The target is an Apple domain-containing protein from Botryosphaeriales.

Target sequence: MRASTITSLFAAASATLASPITPRAGGPSYKPITPPCTIAYPLGASPTNATAAYAPSASLTAAHKIYSWDRPLSDESYLNSTTLWSNCIEQCNGLDRCVSAFLAYNVPGESHYGGPAGNPSIGCRMYDVVVGEADFVRVANGTYERAVAGVIGGEGCVN

Starting binder sequence: MKLSKKELKKAKKEAYKALDEFIKENPDLKSQARQELQYFLYYFKSDKESAEDFLEEEPFFQSEDGKELKEKFEKIVEKFYN

Co-folded model of the target and the binder:
Amino acid sequence: MRASTITSLFAAASATLASPITPRAGGPSYKPITPPCTIAYPLGASPTNATAAYAPSASLTAAHKIYSWDRPLSDESYLNSTTLWSNCIEQCNGLDRCVSAFLAYNVPGESHYGGPAGNPSIGCRMYDVVVGEADFVRVANGTYERAVAGVIGGEGCVN
Amino acid sequence: MKLSKKELKKAKKEAYKALDEFIKENPDLKSQARQELQYFLYYFKSDKESAEDFLEEEPFFQSEDGKELKEKFEKIVEKFYN
Repeated sequence: MRASTITSLFAAASATLASPITPRAGGPSYKPITPPCTIAYPLGASPTNATAAYAPSASLTAAHKIYSWDRPLSDESYLNSTTLWSNCIEQCNGLDRCVSAFLAYNVPGESHYGGPAGNPSIGCRMYDVVVGEADFVRVANGTYERAVAGVIGGEGCVN
Repeated sequence: MKLSKKELKKAKKEAYKALDEFIKENPDLKSQARQELQYFLYYFKSDKESAEDFLEEEPFFQSEDGKELKEKFEKIVEKFYN
């Protein structure tokens, strides 16, 4: 049995109430982060204590974003911040060349091929470079809330 | 039927080269194409049929905008899973 891309299914579900698309199983799998690899938090907050709004800079996005997803905000009804972060950073850990990720709330949804941008979402963005605080812009509350950035690394880490 | 680690490394190198060529000609599709490469590598490392099904089912590759990249990835599948 073969499955379609989940990203495509989310966009179609948002566009029509009467035509759900069968979820595509898979996409790149999650890979747990295990010693000697660790996660550094360059914005100073982990998923359990994040309160500030940060957006990725345009240059980080244009040059280094290699993967992303958007989830409906309603997914917080059954997924806590730790689980959502784990899904984001562990998917990065399973991708080729992904070394850092970003998660925030009330993020403008990304457009998919040919479609308009989706509704505000829980957004995960993944990068092929080490990111620091300078790669993000402090923004007013209302978008990109409770932002977390994580960098997979550490002495002896091979990803 | 899986590829060896050495074969997979060579195939990834060719896939990134194909991606870079596509982005040079289609800079407005850079973000989309990068995401498609990650899906391709995921299915490609699994087996030939998974890669072929992905290339035939993915909406981007059903569009005119994705056609050239689809063809490059199909050649990689054919080359390494012959």

All structures here are predictions, and the binding outcomes were computed from them rather than measured.

The first trial combined Y16K and Q35N and gave a far poorer predicted binder than the reference, meaning the best design so far, here the starting one. Binder Tyr16, in helix 1, had hydrogen-bonded to target Asp96 and lain against Asp96 and Arg97, while Gln35, in helix 2, had rested on target Tyr67. The variant could not be placed reliably, and neither edit could be blamed alone.

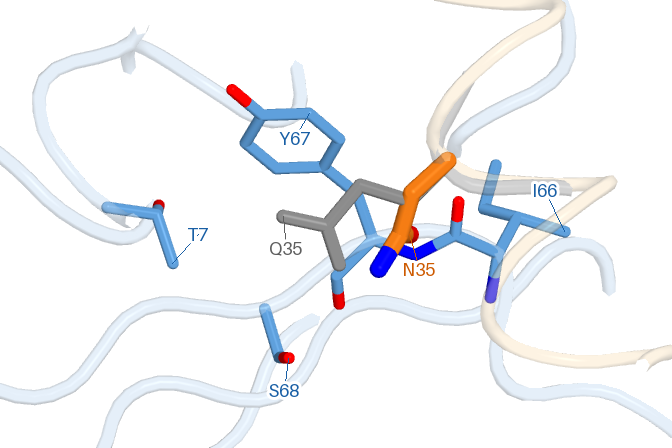
Q35N overlaid on the earlier pose near target Ile66, Tyr67 and Ser68, with the old side chain gray, the new one orange and target residues blue. Only one of the repeated predictions is pictured each time, with dashes for its possible hydrogen bonds; a bond that most other predictions lack is treated as absent in the text.

Y16F, on its own, was predicted to weaken binding greatly. No dependable binding mode emerged. Phenylalanine kept the ring but lacked the hydroxyl, which suggested that the hydrogen bond to target Asp96 was essential to this position's role.

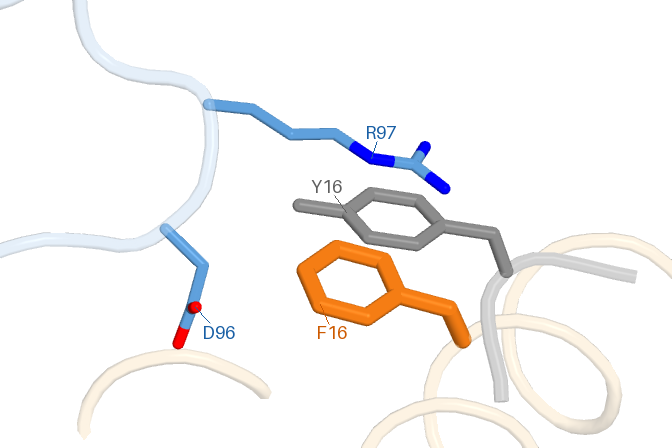
Y16F beside target Asp96 and Arg97.

With E49R, in helix 3, the modelled interface was about as good as before. Binder Glu49 had no lasting target contact, and the arginine brought a positive charge close to target Arg24. Binder Pro59 also came to touch target Tyr113. Any repulsion apparently cost little, and the edit was not kept.

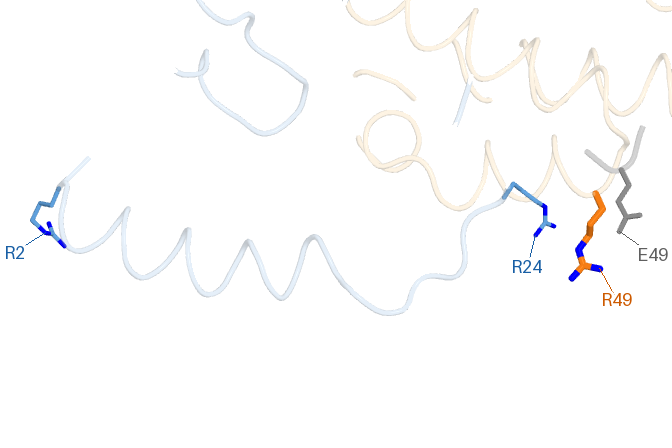
E49R with target Arg2 and Arg24.

The pair E57K and E58D left predicted binding essentially unchanged. Binder Glu57, in helix 3, had formed a salt bridge with target Arg24, which lysine could not replace. Neither acid at loop position 58 held a target contact. The bridge seemed dispensable, although a new hydrogen bond from binder Gln32 to the target Tyr113 backbone may have offset its loss.

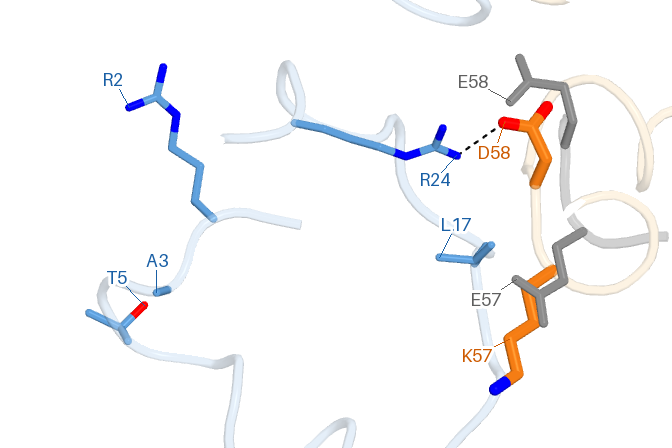
E57K and E58D with target Arg2, Leu17 and Arg24.

Q32F together with E58R made a better predicted binder. In helix 2, binder Gln32 had leaned on target Tyr113, whereas phenylalanine covered His112 as well. Binder Ser63 gained a hydrogen bond to Tyr113, and binder Tyr42 lost touch with target Ser29. Arg58 found no stable partner, so the wider aromatic contact was the likelier cause, though it was not tested alone. Both edits entered the reference.

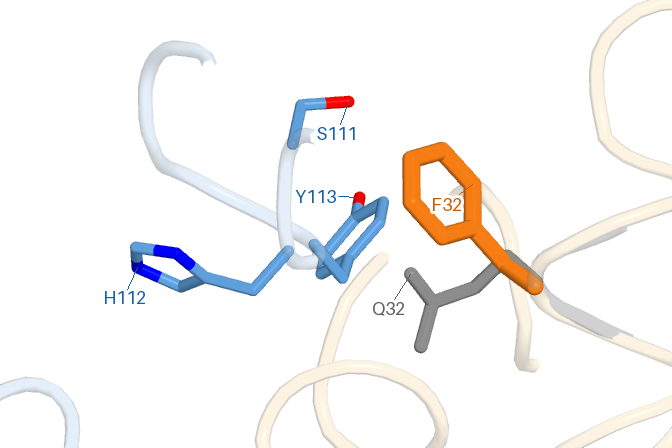
Q32F beside target Ser111, His112 and Tyr113.

The modelled interface deteriorated sharply with Q35S. In the reference, binder Gln35 lay against target Tyr67 and hydrogen-bonded to the backbone of Ser68, both on a strand. The variant's placement was uncertain. Serine was probably too short to do both jobs, and the shorter asparagine may have had the same difficulty in the first trial.

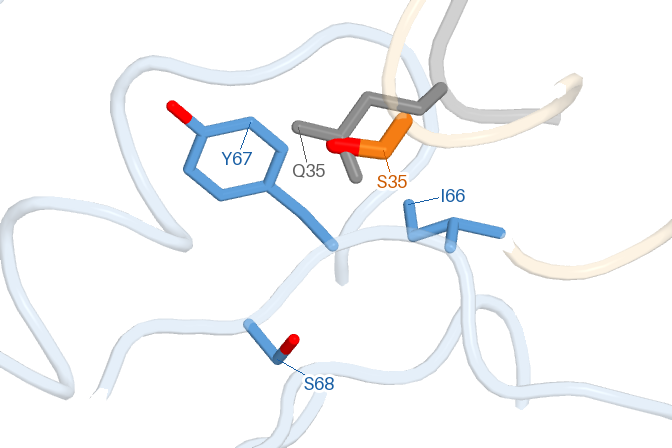
Q35S beside target Ile66, Tyr67 and Ser68.

Q38Y was predicted to diminish binding severely. Binder Gln38, in helix 2, had fitted against target Tyr67 and Leu95 and hydrogen-bonded to the Asp96 backbone. No trustworthy complex was obtained with tyrosine, whose bulky ring presumably could not reproduce the amide's fit and bonding.

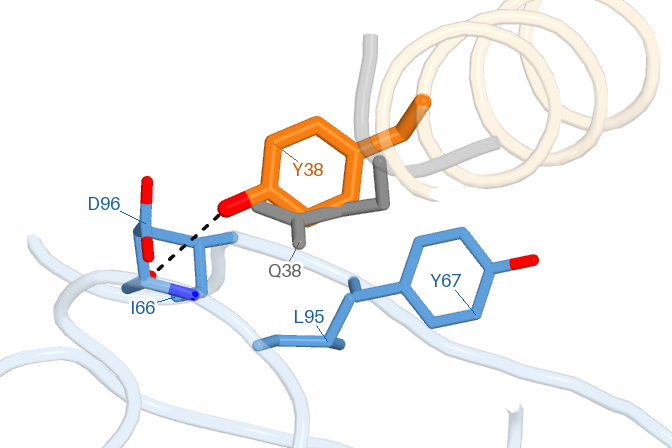
Q38Y among target Ile66, Tyr67, Leu95 and Asp96.

Predicted binding held steady with Y42S. Binder Tyr42, in helix 2, had rested on the target loop at Gly27 and Pro28. Serine still touched both and added a hydrogen bond to the Gly27 backbone, while binder Tyr43 picked up target Ala25. The ring was apparently unnecessary, but the reference kept its tyrosine.

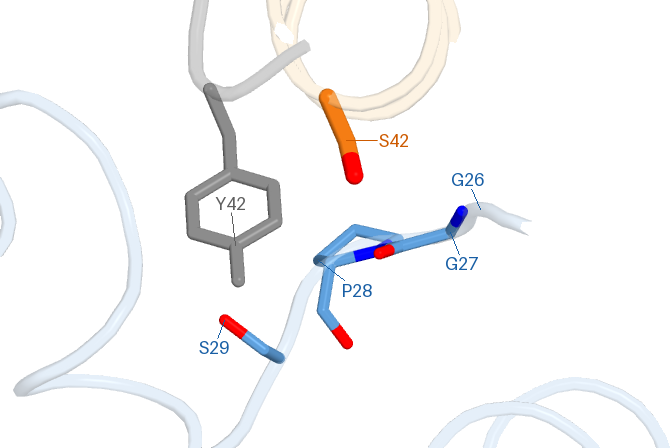
Y42S along the target loop from Gly26 to Ser29.

Y42R produced a much poorer predicted binder. Like serine, arginine touched target Gly27 and Pro28 and bonded to the Gly27 backbone, so the local contacts did not explain the result. Elsewhere, binder Arg34 lost its hydrogen bond to the target Ala62 backbone. A long, positive side chain may have been unwelcome near target Arg24.

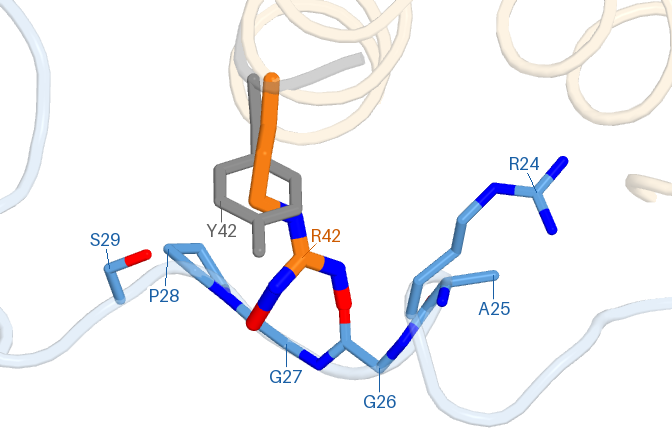
Y42R along the target loop from Arg24 to Ser29.

Q38E was predicted to weaken binding drastically. The variant had no reliable position on the target. Glutamate matched the size of binder Gln38 but could not donate a hydrogen bond to the backbone of target Asp96, and would have placed a negative charge near that acid. Together with Q38Y, this pointed to a need for both glutamine's shape and its neutral amide.

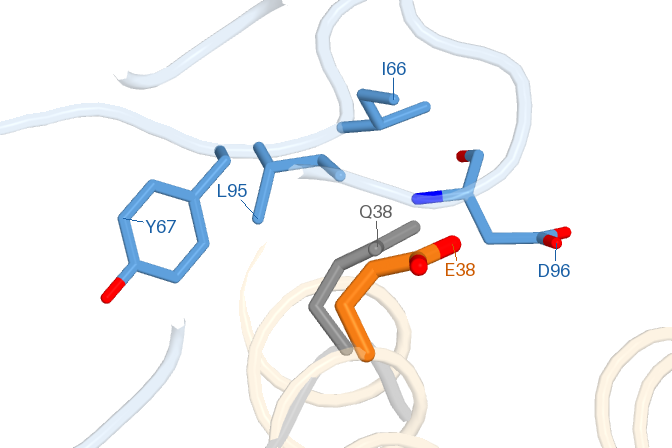
Q38E overlaid on the earlier pose among target Ile66, Tyr67, Leu95 and Asp96.

The modelled interface improved with F32D. Aspartate preserved the phenylalanine's contact with target His112 and Tyr113 and added hydrogen bonds to His112 and the Tyr113 backbone. The binder shifted: its Ser31 bonded to target Lys65 and its Glu36 to Tyr113, while its Ser63 and Asp65 gave up their bonds to Tyr113. This loop appeared to reward polar pairing more than aromatic coverage, and the edit joined the reference.

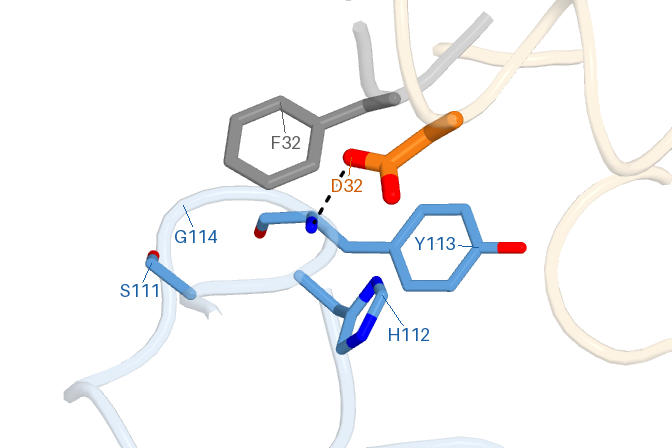
F32D beside the target loop from Ser111 to Gly114.

Combining E57Q with S63V was predicted to diminish binding. Binder position 57 lost its salt bridge to target Arg24, neither serine nor valine at loop position 63 had a persistent target contact, and the binder moved on the target. Since the bridge had been lost earlier without a net penalty, its removal was not a sufficient explanation, and the edits' effects could not be separated.

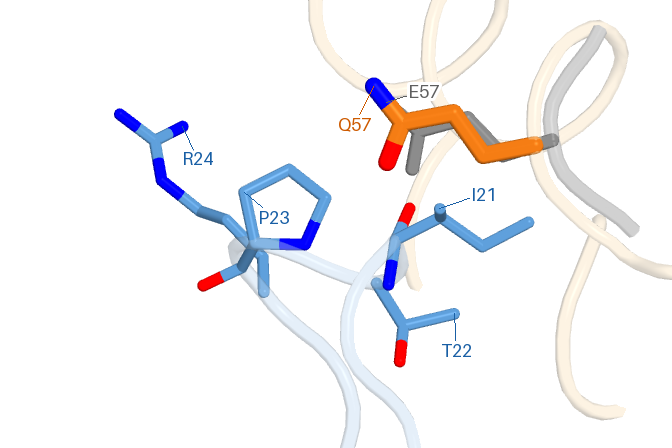
E57Q near the target stretch from Ile21 to Arg24.

E36D, in helix 2, was predicted to boost binding. Like the glutamate before it, binder Asp36 hydrogen-bonded to target Tyr113, and the salt bridge between binder Glu57 and target Arg24 disappeared. The contacts offered no clear reason for the gain, though a shorter, less flexible acid may have held the same bond more economically. The edit was carried into the reference.

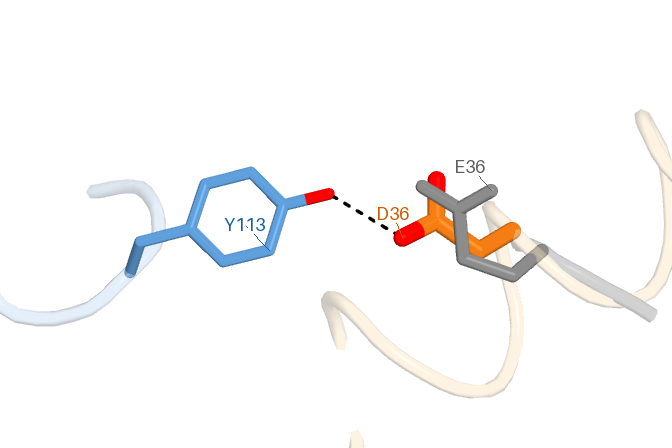
E36D beside target Tyr113.

D32N yielded a poorer predicted binder. Binder Asp32 had bonded to target His112 and the Tyr113 backbone, but asparagine only grazed those residues, and binder Asp36 also lost its bond to Tyr113. As the two side chains were nearly the same size, the carboxylate seemed to be what secured this group of hydrogen bonds.

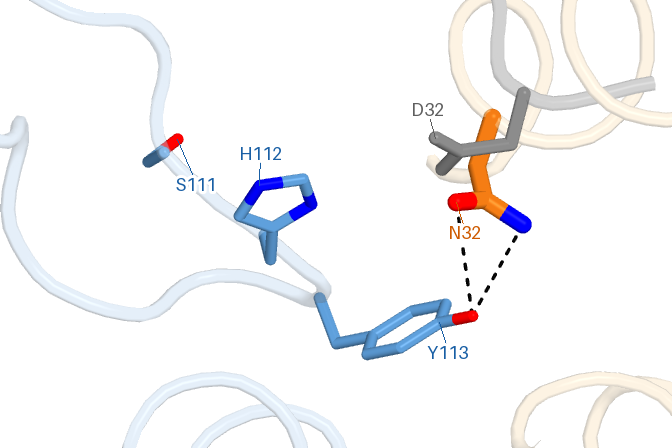
D32N beside target Ser111, His112 and Tyr113.

With R34Y and Y42N together, the modelled interface deteriorated badly. Binder Arg34, in helix 2, had hydrogen-bonded to the backbones of target Ala62, Ala63 and Lys65. Tyrosine kept the contact with target Ile66 but engaged Arg97 in place of those bonds. Binder Asn42 bonded to the target Gly26 backbone and abandoned the tyrosine's contacts with Gly27 through Ser29.

The binder also shifted. Its Asp20 and Lys30 formed salt bridges to target Arg97 and Asp128, respectively, but its Tyr16 no longer bonded to target Asp96. Given that position 42 had tolerated serine, losing Arg34 was a plausible cause, though an unproven one.

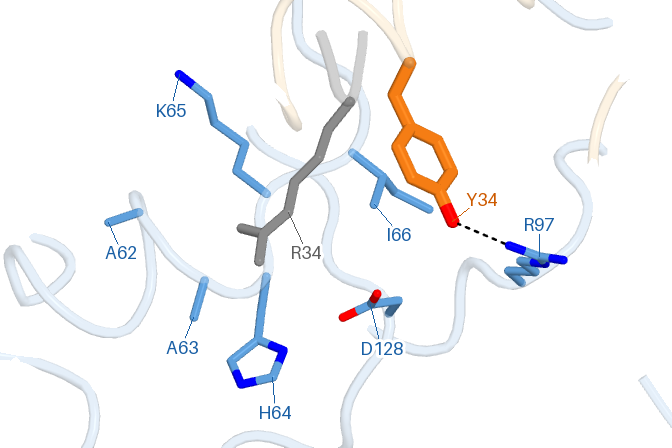
R34Y with target Ala62 through Ile66, Arg97 and Asp128.

L29H paired with R58E was predicted to weaken binding. Both binder positions lay in loops and had only brushed target Tyr113. His29 made no consistent contact, and Glu58 remained as marginal as the arginine. These small changes did not account for the outcome or show which edit mattered.

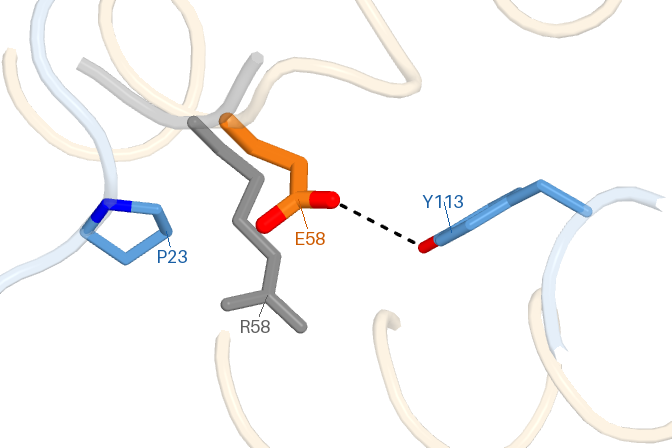
R58E with target Pro23 and Tyr113.

L41E resulted in a far poorer predicted binder. Binder Leu41, in helix 2, had lain against target Asp96, and the variant could not be positioned with any certainty. As with Q38E, an acid beside Asp96 was probably repelled, and the loss of leucine's nonpolar surface may have added to the cost.

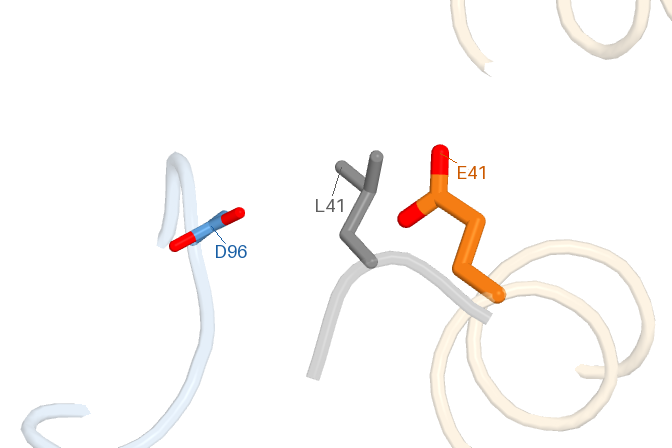
L41E beside target Asp96.

The best design overall was the reference reached with E36D, which differed from the start by Q32D, E36D and E58R. It was a far better predicted binder than the starting design, and its interface was modelled with confidence.

Final binder sequence: MKLSKKELKKAKKEAYKALDEFIKENPDLKSDARQDLQYFLYYFKSDKESAEDFLEERPFFQSEDGKELKEKFEKIVEKFYN

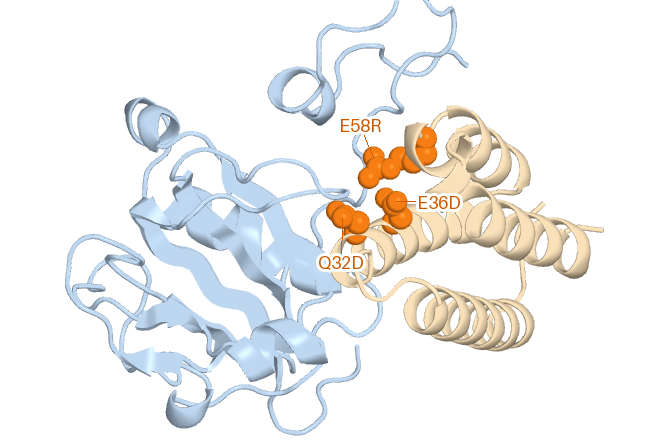
The whole final complex, with the target pale blue, the binder pale orange and the side chains that differ from the start as orange spheres.

The predictions favored a binder whose helix 2 carried most of the interface, supported by helix 1. Around target Asp96, they favored the hydroxyl-bearing binder Tyr16, the neutral amide of Gln38 and the nonpolar Leu41. Along the target strand, they favored the reach of binder Gln35 to Tyr67 and Ser68. Binder Arg34 donated hydrogen bonds to the nearby target backbone and looked worth keeping, though it was never changed alone. Binder Lys12, paired with target Asp96, and binder Tyr39, against target Gly27, Pro28 and Tyr67, went untested.

At target His112 and Tyr113, where the gains appeared to arise, the predictions favored aspartate at both binder positions 32 and 36. Position 42 accepted tyrosine or serine. The area around target Arg24 seemed more forgiving, with binder Ser50 and Asp53 serving as its partners in the final model. The changes to avoid were acids at binder positions 38 or 41, a bulky ring at 38, loss of the hydroxyl at 16, a short side chain at 35, arginine at 42 and asparagine in place of Asp32.